# Reworking a nanobody against a flavin reductase-like protein

The target is a flavin reductase-like domain-containing protein from Chloroflexota, and the binder is a nanobody.

Target sequence: MLNENDGLRQVMRNWASGVTIVTAAAESIHHGMTVSSFTSISLQPPQVLVSLEKTSRTHELAQRSGYFGITILAQDQEAISDRFAGRISTMNENRFEGLAIETLTSGAPFIIGGLAYLDCHIVHTYDSGTHTLFIGEVIAMRTAQTGQPLLYYDREYRTLG

Starting nanobody: QVQLQESGGGLVQPGGSLRLSCSASGSTFIPNLMGWYRQALGKQRELVANININGNTYYIDSVKGRFTISRDNAKNMVYLQMNSLKPEDTAVYFCNAKVIRRSRKSTIEQYWGQGTQVTVSS

Both the structures and the verdicts on binding below come from computation; nothing was measured in a lab.

## 1. N52S and N56G

This round made two changes in the nanobody's CDR2 loop, N52S and N56G (residues are counted straight along each chain). With both in place, the target was predicted to be bound far worse than by the baseline, here the starting design, which therefore stayed. N52's side chain had hydrogen-bonded to the backbone of the target's I122 and V123, while N56 had packed against H124. With the changes, the model could not settle on a reliable arrangement of the complex. Serine is shorter than asparagine and glycine has no side chain, so lost contacts are a likely cause, but the pair can't be separated.

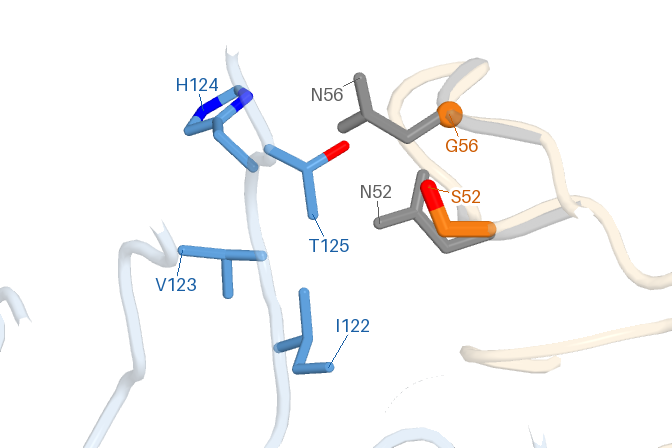
N52S and N56G, laid onto the earlier design's pose, near target residues I122, V123, H124 and T125, with old side chains gray, new ones orange and the target's blue. In every panel, a dashed line is a polar contact in that particular model; a bond that most other predictions lack is treated as absent in the text.

## 2. R102Y

R102Y, in the nanobody's CDR3, came out as a predicted regression from the baseline, which was kept. R102 had formed a salt bridge with the target's E137, hydrogen-bonded to the backbone of V138 and packed on I139. Y102 still hydrogen-bonded to E137 and packed on it, but the other contacts were gone. Elsewhere, N56 swapped its packing on H124 for a hydrogen bond to T125, and N50 lost its bond to the backbone of Q63. The likeliest reason is charge: tyrosine has no positive charge to offer the acidic E137.

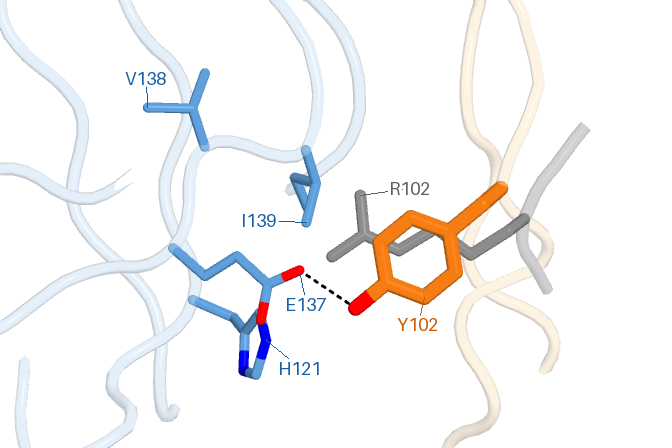
R102Y beside target residues H121, E137, V138 and I139.

## 3. N50I and N54G

After N50I and N54G, both in CDR2, the nanobody was predicted to bind much more loosely, so the baseline stood. N50's side chain had hydrogen-bonded to the backbone of the target's Q63 and R64. N54's had bonded to the backbone of V123 and packed on H124. No trustworthy pose emerged for the changed version. Neither isoleucine nor glycine has a side chain that can hydrogen-bond, which probably hurt, though this round can't say which change did more damage.

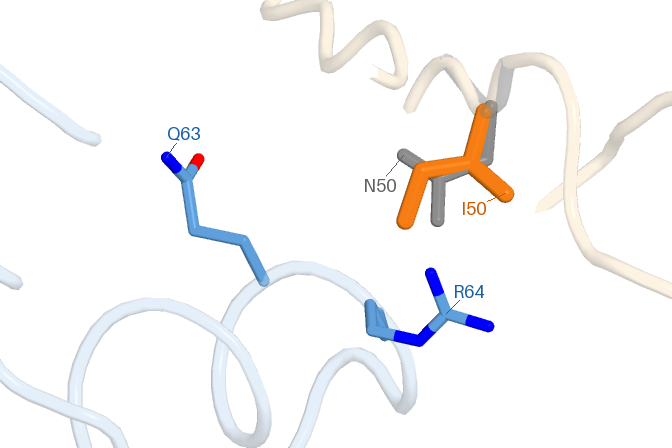
N50I, laid onto the earlier design's pose, near target residues Q63 and R64.

## 4. Y58D

Y58D, again in CDR2, made what was probably a much worse binder, by the model's reckoning, and was not carried forward. Y58 had lain against the target's Q63 and R64. With aspartate there, the predicted complex lost its definition and no new contacts could be read with confidence. Aspartate could in principle attract the positively charged R64, but it is far smaller than tyrosine and has no aromatic ring. The loss of that broad surface seems the better explanation.

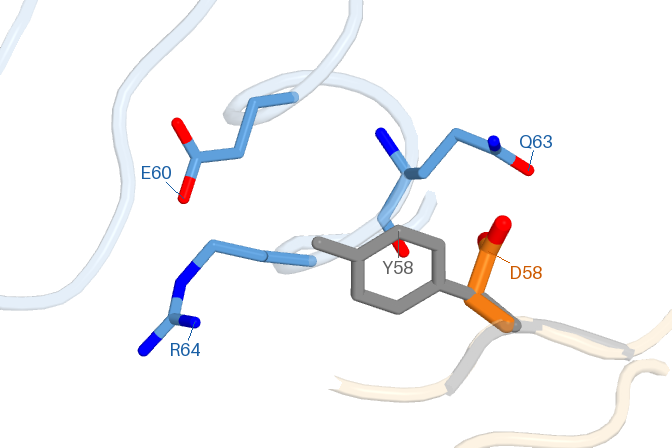
Y58D, laid onto the earlier design's pose, near target residues E60, Q63 and R64.

## 5. L33F and N54H

With L33F in CDR1 and N54H in CDR2, the nanobody was predicted to grip the target far worse, and the baseline was unchanged. L33 had sat at the edge of the interface, only just within reach of the target's S65 and G66. N54 had been much more involved, bonding to the backbone of V123 and packing on H124. Once more the model gave no dependable placement. Both new side chains are bulkier than the ones they replaced, which may have been a problem, but the two effects remain tangled together.

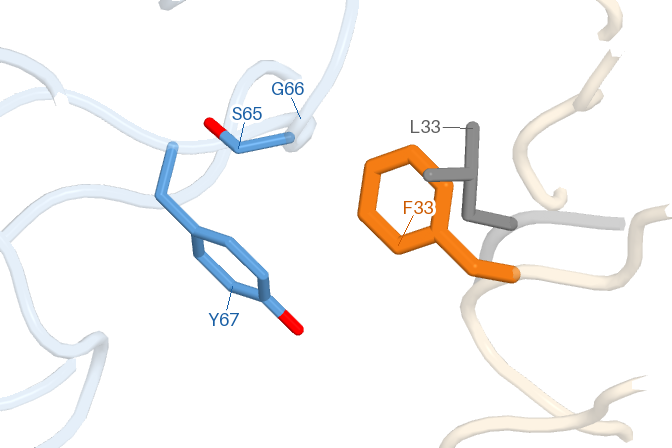
L33F near target residues S65, G66 and Y67.

## 6. Y58H

Following Y58H, the target was predicted to be bound far worse than by the baseline, which remained in place. This time there was a pose to inspect. Y58 had packed on both Q63 and R64 of the target, whereas H58 packed on Q63 alone. Histidine keeps an aromatic ring, but a smaller one, and that probably left too little surface to cover R64 as well.

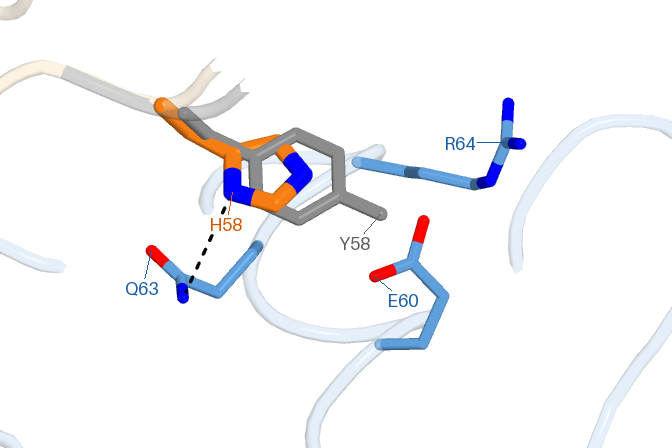
Y58H near target residues E60, Q63 and R64.

## 7. I100Y

I100Y, in CDR3, was a large predicted regression from the baseline and was dropped. I100 had packed between the target's H121 and I139. Y100 kept only I139, and the whole binder shifted in its pose. With that shift, N52 lost its hydrogen bond to the backbone of I122, K98 its packing on Y67, and R102 its packing on I139. Tyrosine is larger and more polar than isoleucine, so it probably suited this spot poorly and disturbed its neighbors.

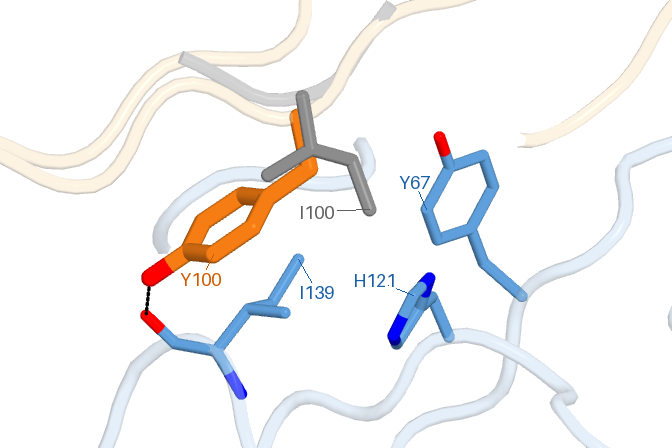
I100Y near target residues Y67, H121 and I139.

## 8. N52W

After N52W, in CDR2, the nanobody was expected to bind much more loosely, and the baseline held. N52's side chain had hydrogen-bonded to the backbone of I122 and V123 on the target. With tryptophan, no arrangement was predicted with confidence, so there are no new contacts to trust. Tryptophan is much bulkier than asparagine, and a likely reading is that there was no room for it here.

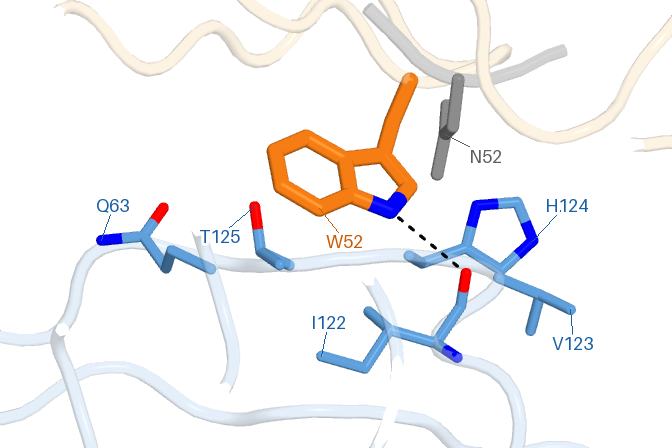
N52W near target residues Q63, I122, V123, H124 and T125.

## 9. N32D and S106P

The pair N32D, in CDR1, and S106P, in CDR3, made for a probably better binder, according to the predictions, and became the new baseline. The contacts don't explain why. D32 only skirted the target's H121, just as N32 had, and P106 kept the hydrogen bond that S106's backbone had made to T105. Meanwhile R102 lost its bond to the backbone of V138 and its packing on I139, and I108 also lost its packing on I139. Nor can the gain be assigned to either change alone.

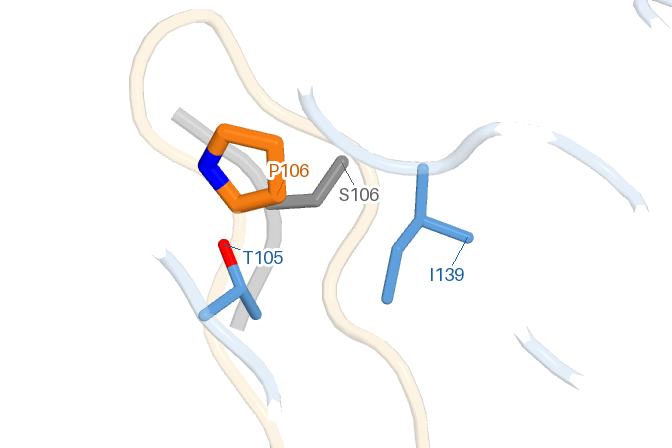
S106P near target residues T105 and I139.

## 10. N50F

With N50F, in CDR2, the nanobody was predicted to grip the target far worse than the new baseline, which stayed. N50's hydrogen bonds to the backbone of Q63 and R64 vanished, and F50 came only loosely near those residues and G66. Other contacts went too: L47 with R64, N54 with the backbone of V123, and K98 with the backbone of S65. P106 gained packing on A140, evidently not enough to compensate. Phenylalanine's side chain is nonpolar and can't replace the lost hydrogen bonds, which is probably the core of the problem.

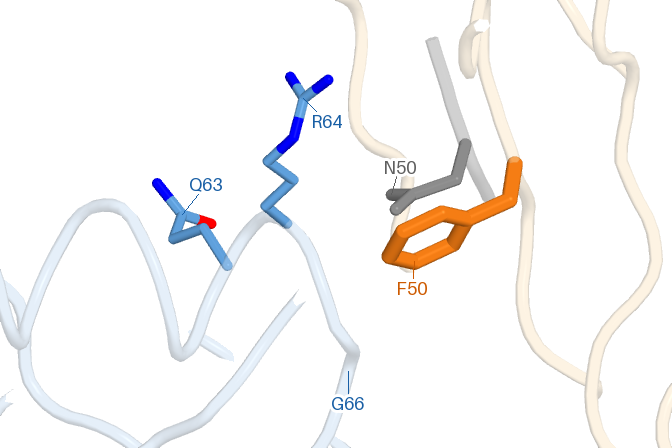
N50F near target residues Q63, R64 and G66.

## 11. Y58H

This round made Y58H on the newer baseline. The target was again predicted to be bound far worse, so the change was not kept. Y58 had packed on the target's Q63 and R64, but H58 ended up against T125 instead. N52 lost its hydrogen bond to the backbone of V123, and K98 lost its bond to the backbone of S65. As before, the smaller ring of histidine probably could not fill tyrosine's role.

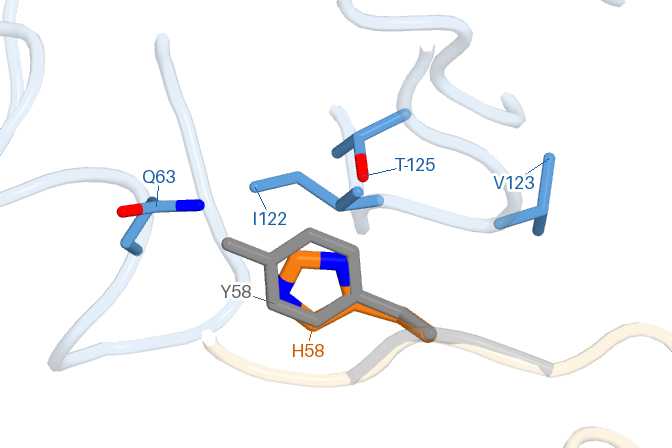
Y58H, with the old binder laid onto the new pose, near target residues Q63, I122, V123 and T125.

## 12. N50Q

N50Q, in CDR2, was another large step back from the baseline in the predictions, and it was left behind. Glutamine carries the same amide group as asparagine on a side chain one carbon longer. Even so, the hydrogen bonds to the backbone of Q63 and R64 disappeared, leaving only faint contact with Q63, R64, S65 and G66. K98 also lost its bond to the backbone of S65 and its packing on Y67. Since the chemistry barely changed, the extra length is the likely culprit.

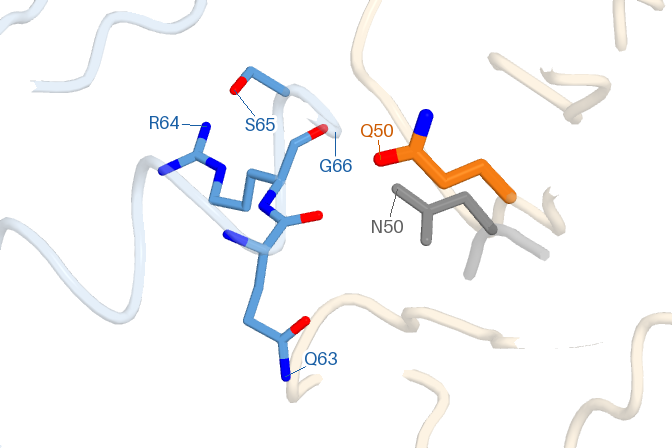
N50Q near target residues Q63, R64, S65 and G66.

## 13. Y58K and R102Y

After Y58K in CDR2 and R102Y in CDR3, the nanobody was predicted to bind much more loosely, and the baseline did not move. Y58 had packed on Q63 and R64, and R102 had held a salt bridge with E137. The changed complex could not be modeled reliably. Charge offers a plausible reason at both sites: lysine places a positive charge near the target's positive R64, while tyrosine removes the one facing E137. How much each contributed is unknown.

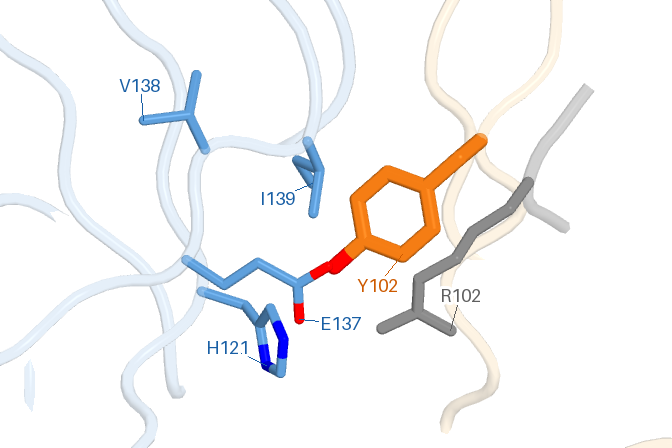
R102Y, laid onto the earlier design's pose, near target residues H121, E137, V138 and I139.

## 14. N56S

N56S, in CDR2, was probably a neutral change, by prediction, and the baseline was kept. N56 had packed on the target's H124 and hydrogen-bonded to T125. The shorter S56 did neither, and only grazed V123, H124 and T125. Losing those contacts at almost no predicted cost suggests that they had been contributing little.

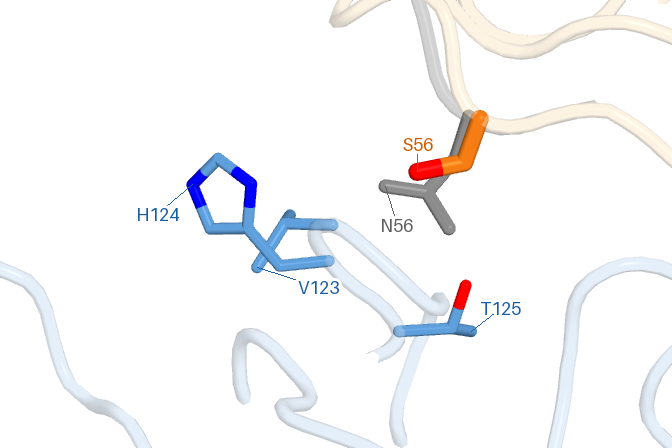
N56S near target residues V123, H124 and T125.

## 15. N56D

With N56D, at the same CDR2 position, the nanobody was predicted to grip the target better, and this version became the baseline. D56 kept the packing on H124 and the hydrogen bond to T125 that N56 had made, and its side chain added a bond to T125's backbone. Aspartate is nearly the same size as asparagine but negatively charged. That extra hydrogen bond is the likeliest source of the gain.

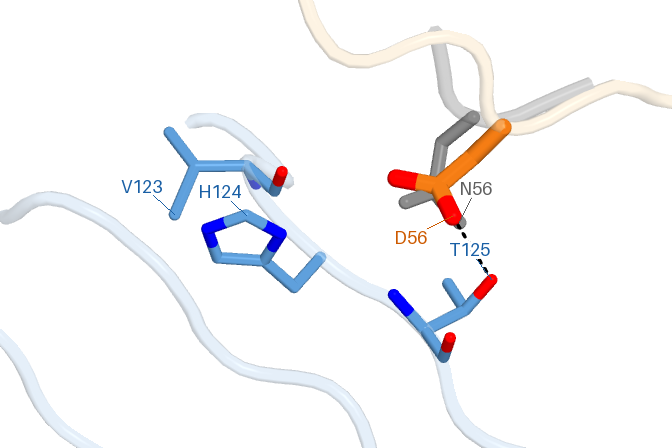
N56D near target residues V123, H124 and T125.

## 16. T107P

Following T107P, in CDR3, the target was predicted to be bound far worse than by the baseline, which stayed as it was. T107 had only brushed the target's T105, and P107 actually packed on it. R102 also gained packing on the target's P46. Against that, N52 lost its hydrogen bond to the backbone of I122, D56 lost one of its bonds to T125, and I100 no longer packed on I139. Proline is rigid, so it may have forced the loop into a less suitable shape.

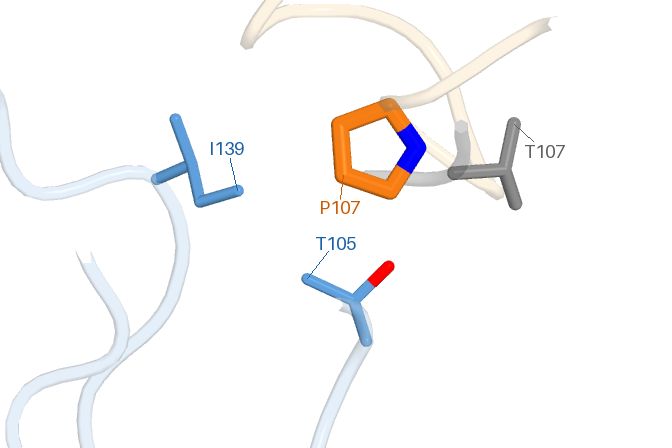
T107P near target residues T105 and I139.

## 17. K98H

K98H, in CDR3, was a predicted improvement on the baseline and was carried forward. K98's side chain had hydrogen-bonded to the backbone of S65 and packed on Y67. H98 gave up the bond to S65 but both packed on Y67 and hydrogen-bonded to it. Around it, D32 now packed on H121, R102 on E137 and P106 on I139. Histidine's aromatic ring is probably a better partner for the tyrosine's ring than lysine's flexible chain.

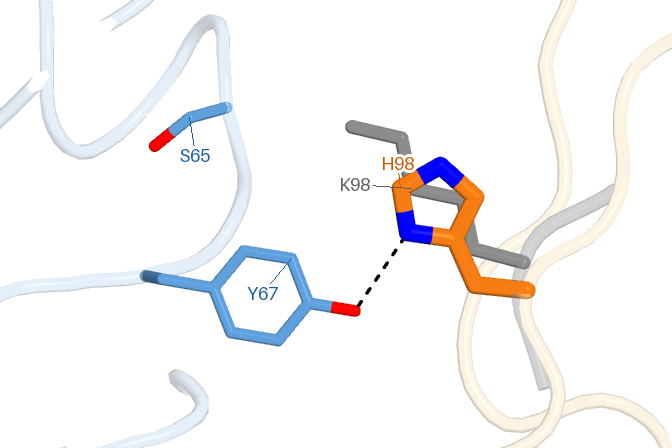
K98H near target residues S65 and Y67.

## 18. N52Y

After N52Y, in CDR2, the nanobody was expected to bind much more loosely, so the change was not adopted. N52 had hydrogen-bonded to the backbone of I122. Y52 packed on I122 instead and bonded to the backbone of Q63. N54 gained a hydrogen bond to H124, while D56 lost its packing there. New contacts did not rescue the design, and tyrosine's bulk was probably the obstacle.

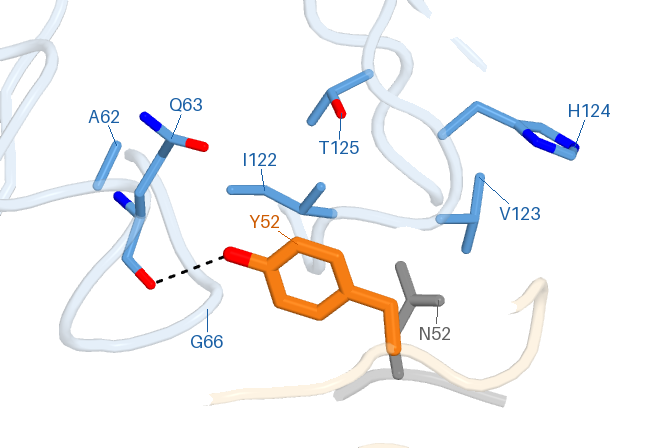
N52Y near target residues A62, Q63, G66, I122, V123, H124 and T125.

## The resulting design

The best design was the one from round 17, carrying N32D, N56D, K98H and S106P. It was predicted to bind far better than the starting nanobody, with a confidently modeled interface.

Final nanobody: QVQLQESGGGLVQPGGSLRLSCSASGSTFIPDLMGWYRQALGKQRELVANININGDTYYIDSVKGRFTISRDNAKNMVYLQMNSLKPEDTAVYFCNAHVIRRSRKPTIEQYWGQGTQVTVSS

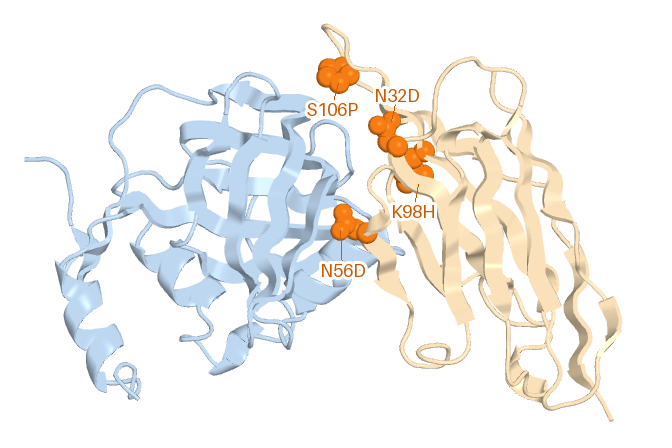
The whole final complex, with the target in pale blue, the binder in pale orange and the side chains that differ from the start as orange spheres.

## What this target wants from a binder

The predictions favor a CDR2 that meets the target's backbone with compact, polar side chains. At position 50, asparagine bonds to the backbone of Q63 and R64, and neither a greasy phenylalanine nor a slightly longer glutamine could stand in. At 52, asparagine reaches the backbone of I122, and bulky tryptophan and tyrosine both fared far worse. N54 probably matters for V123 and H124, but it was only ever changed alongside another residue.

Position 58 calls for tyrosine's broad aromatic surface against Q63 and R64; aspartate and histidine both failed to replace it in the predictions. Position 56 is more forgiving: serine was neutral, and aspartate, with its added bond to T125, was favored.

In CDR3, position 98 favors an aromatic histidine beside Y67. Position 100 favors compact, greasy isoleucine against H121 and I139, rather than tyrosine. Position 102 favors a positive charge facing E137. Proline appears acceptable at 106, where it arrived together with N32D, but not at 107.

What to avoid, then, is bulk at 50 and 52, a small side chain at 58, and the loss of positive charge at 102.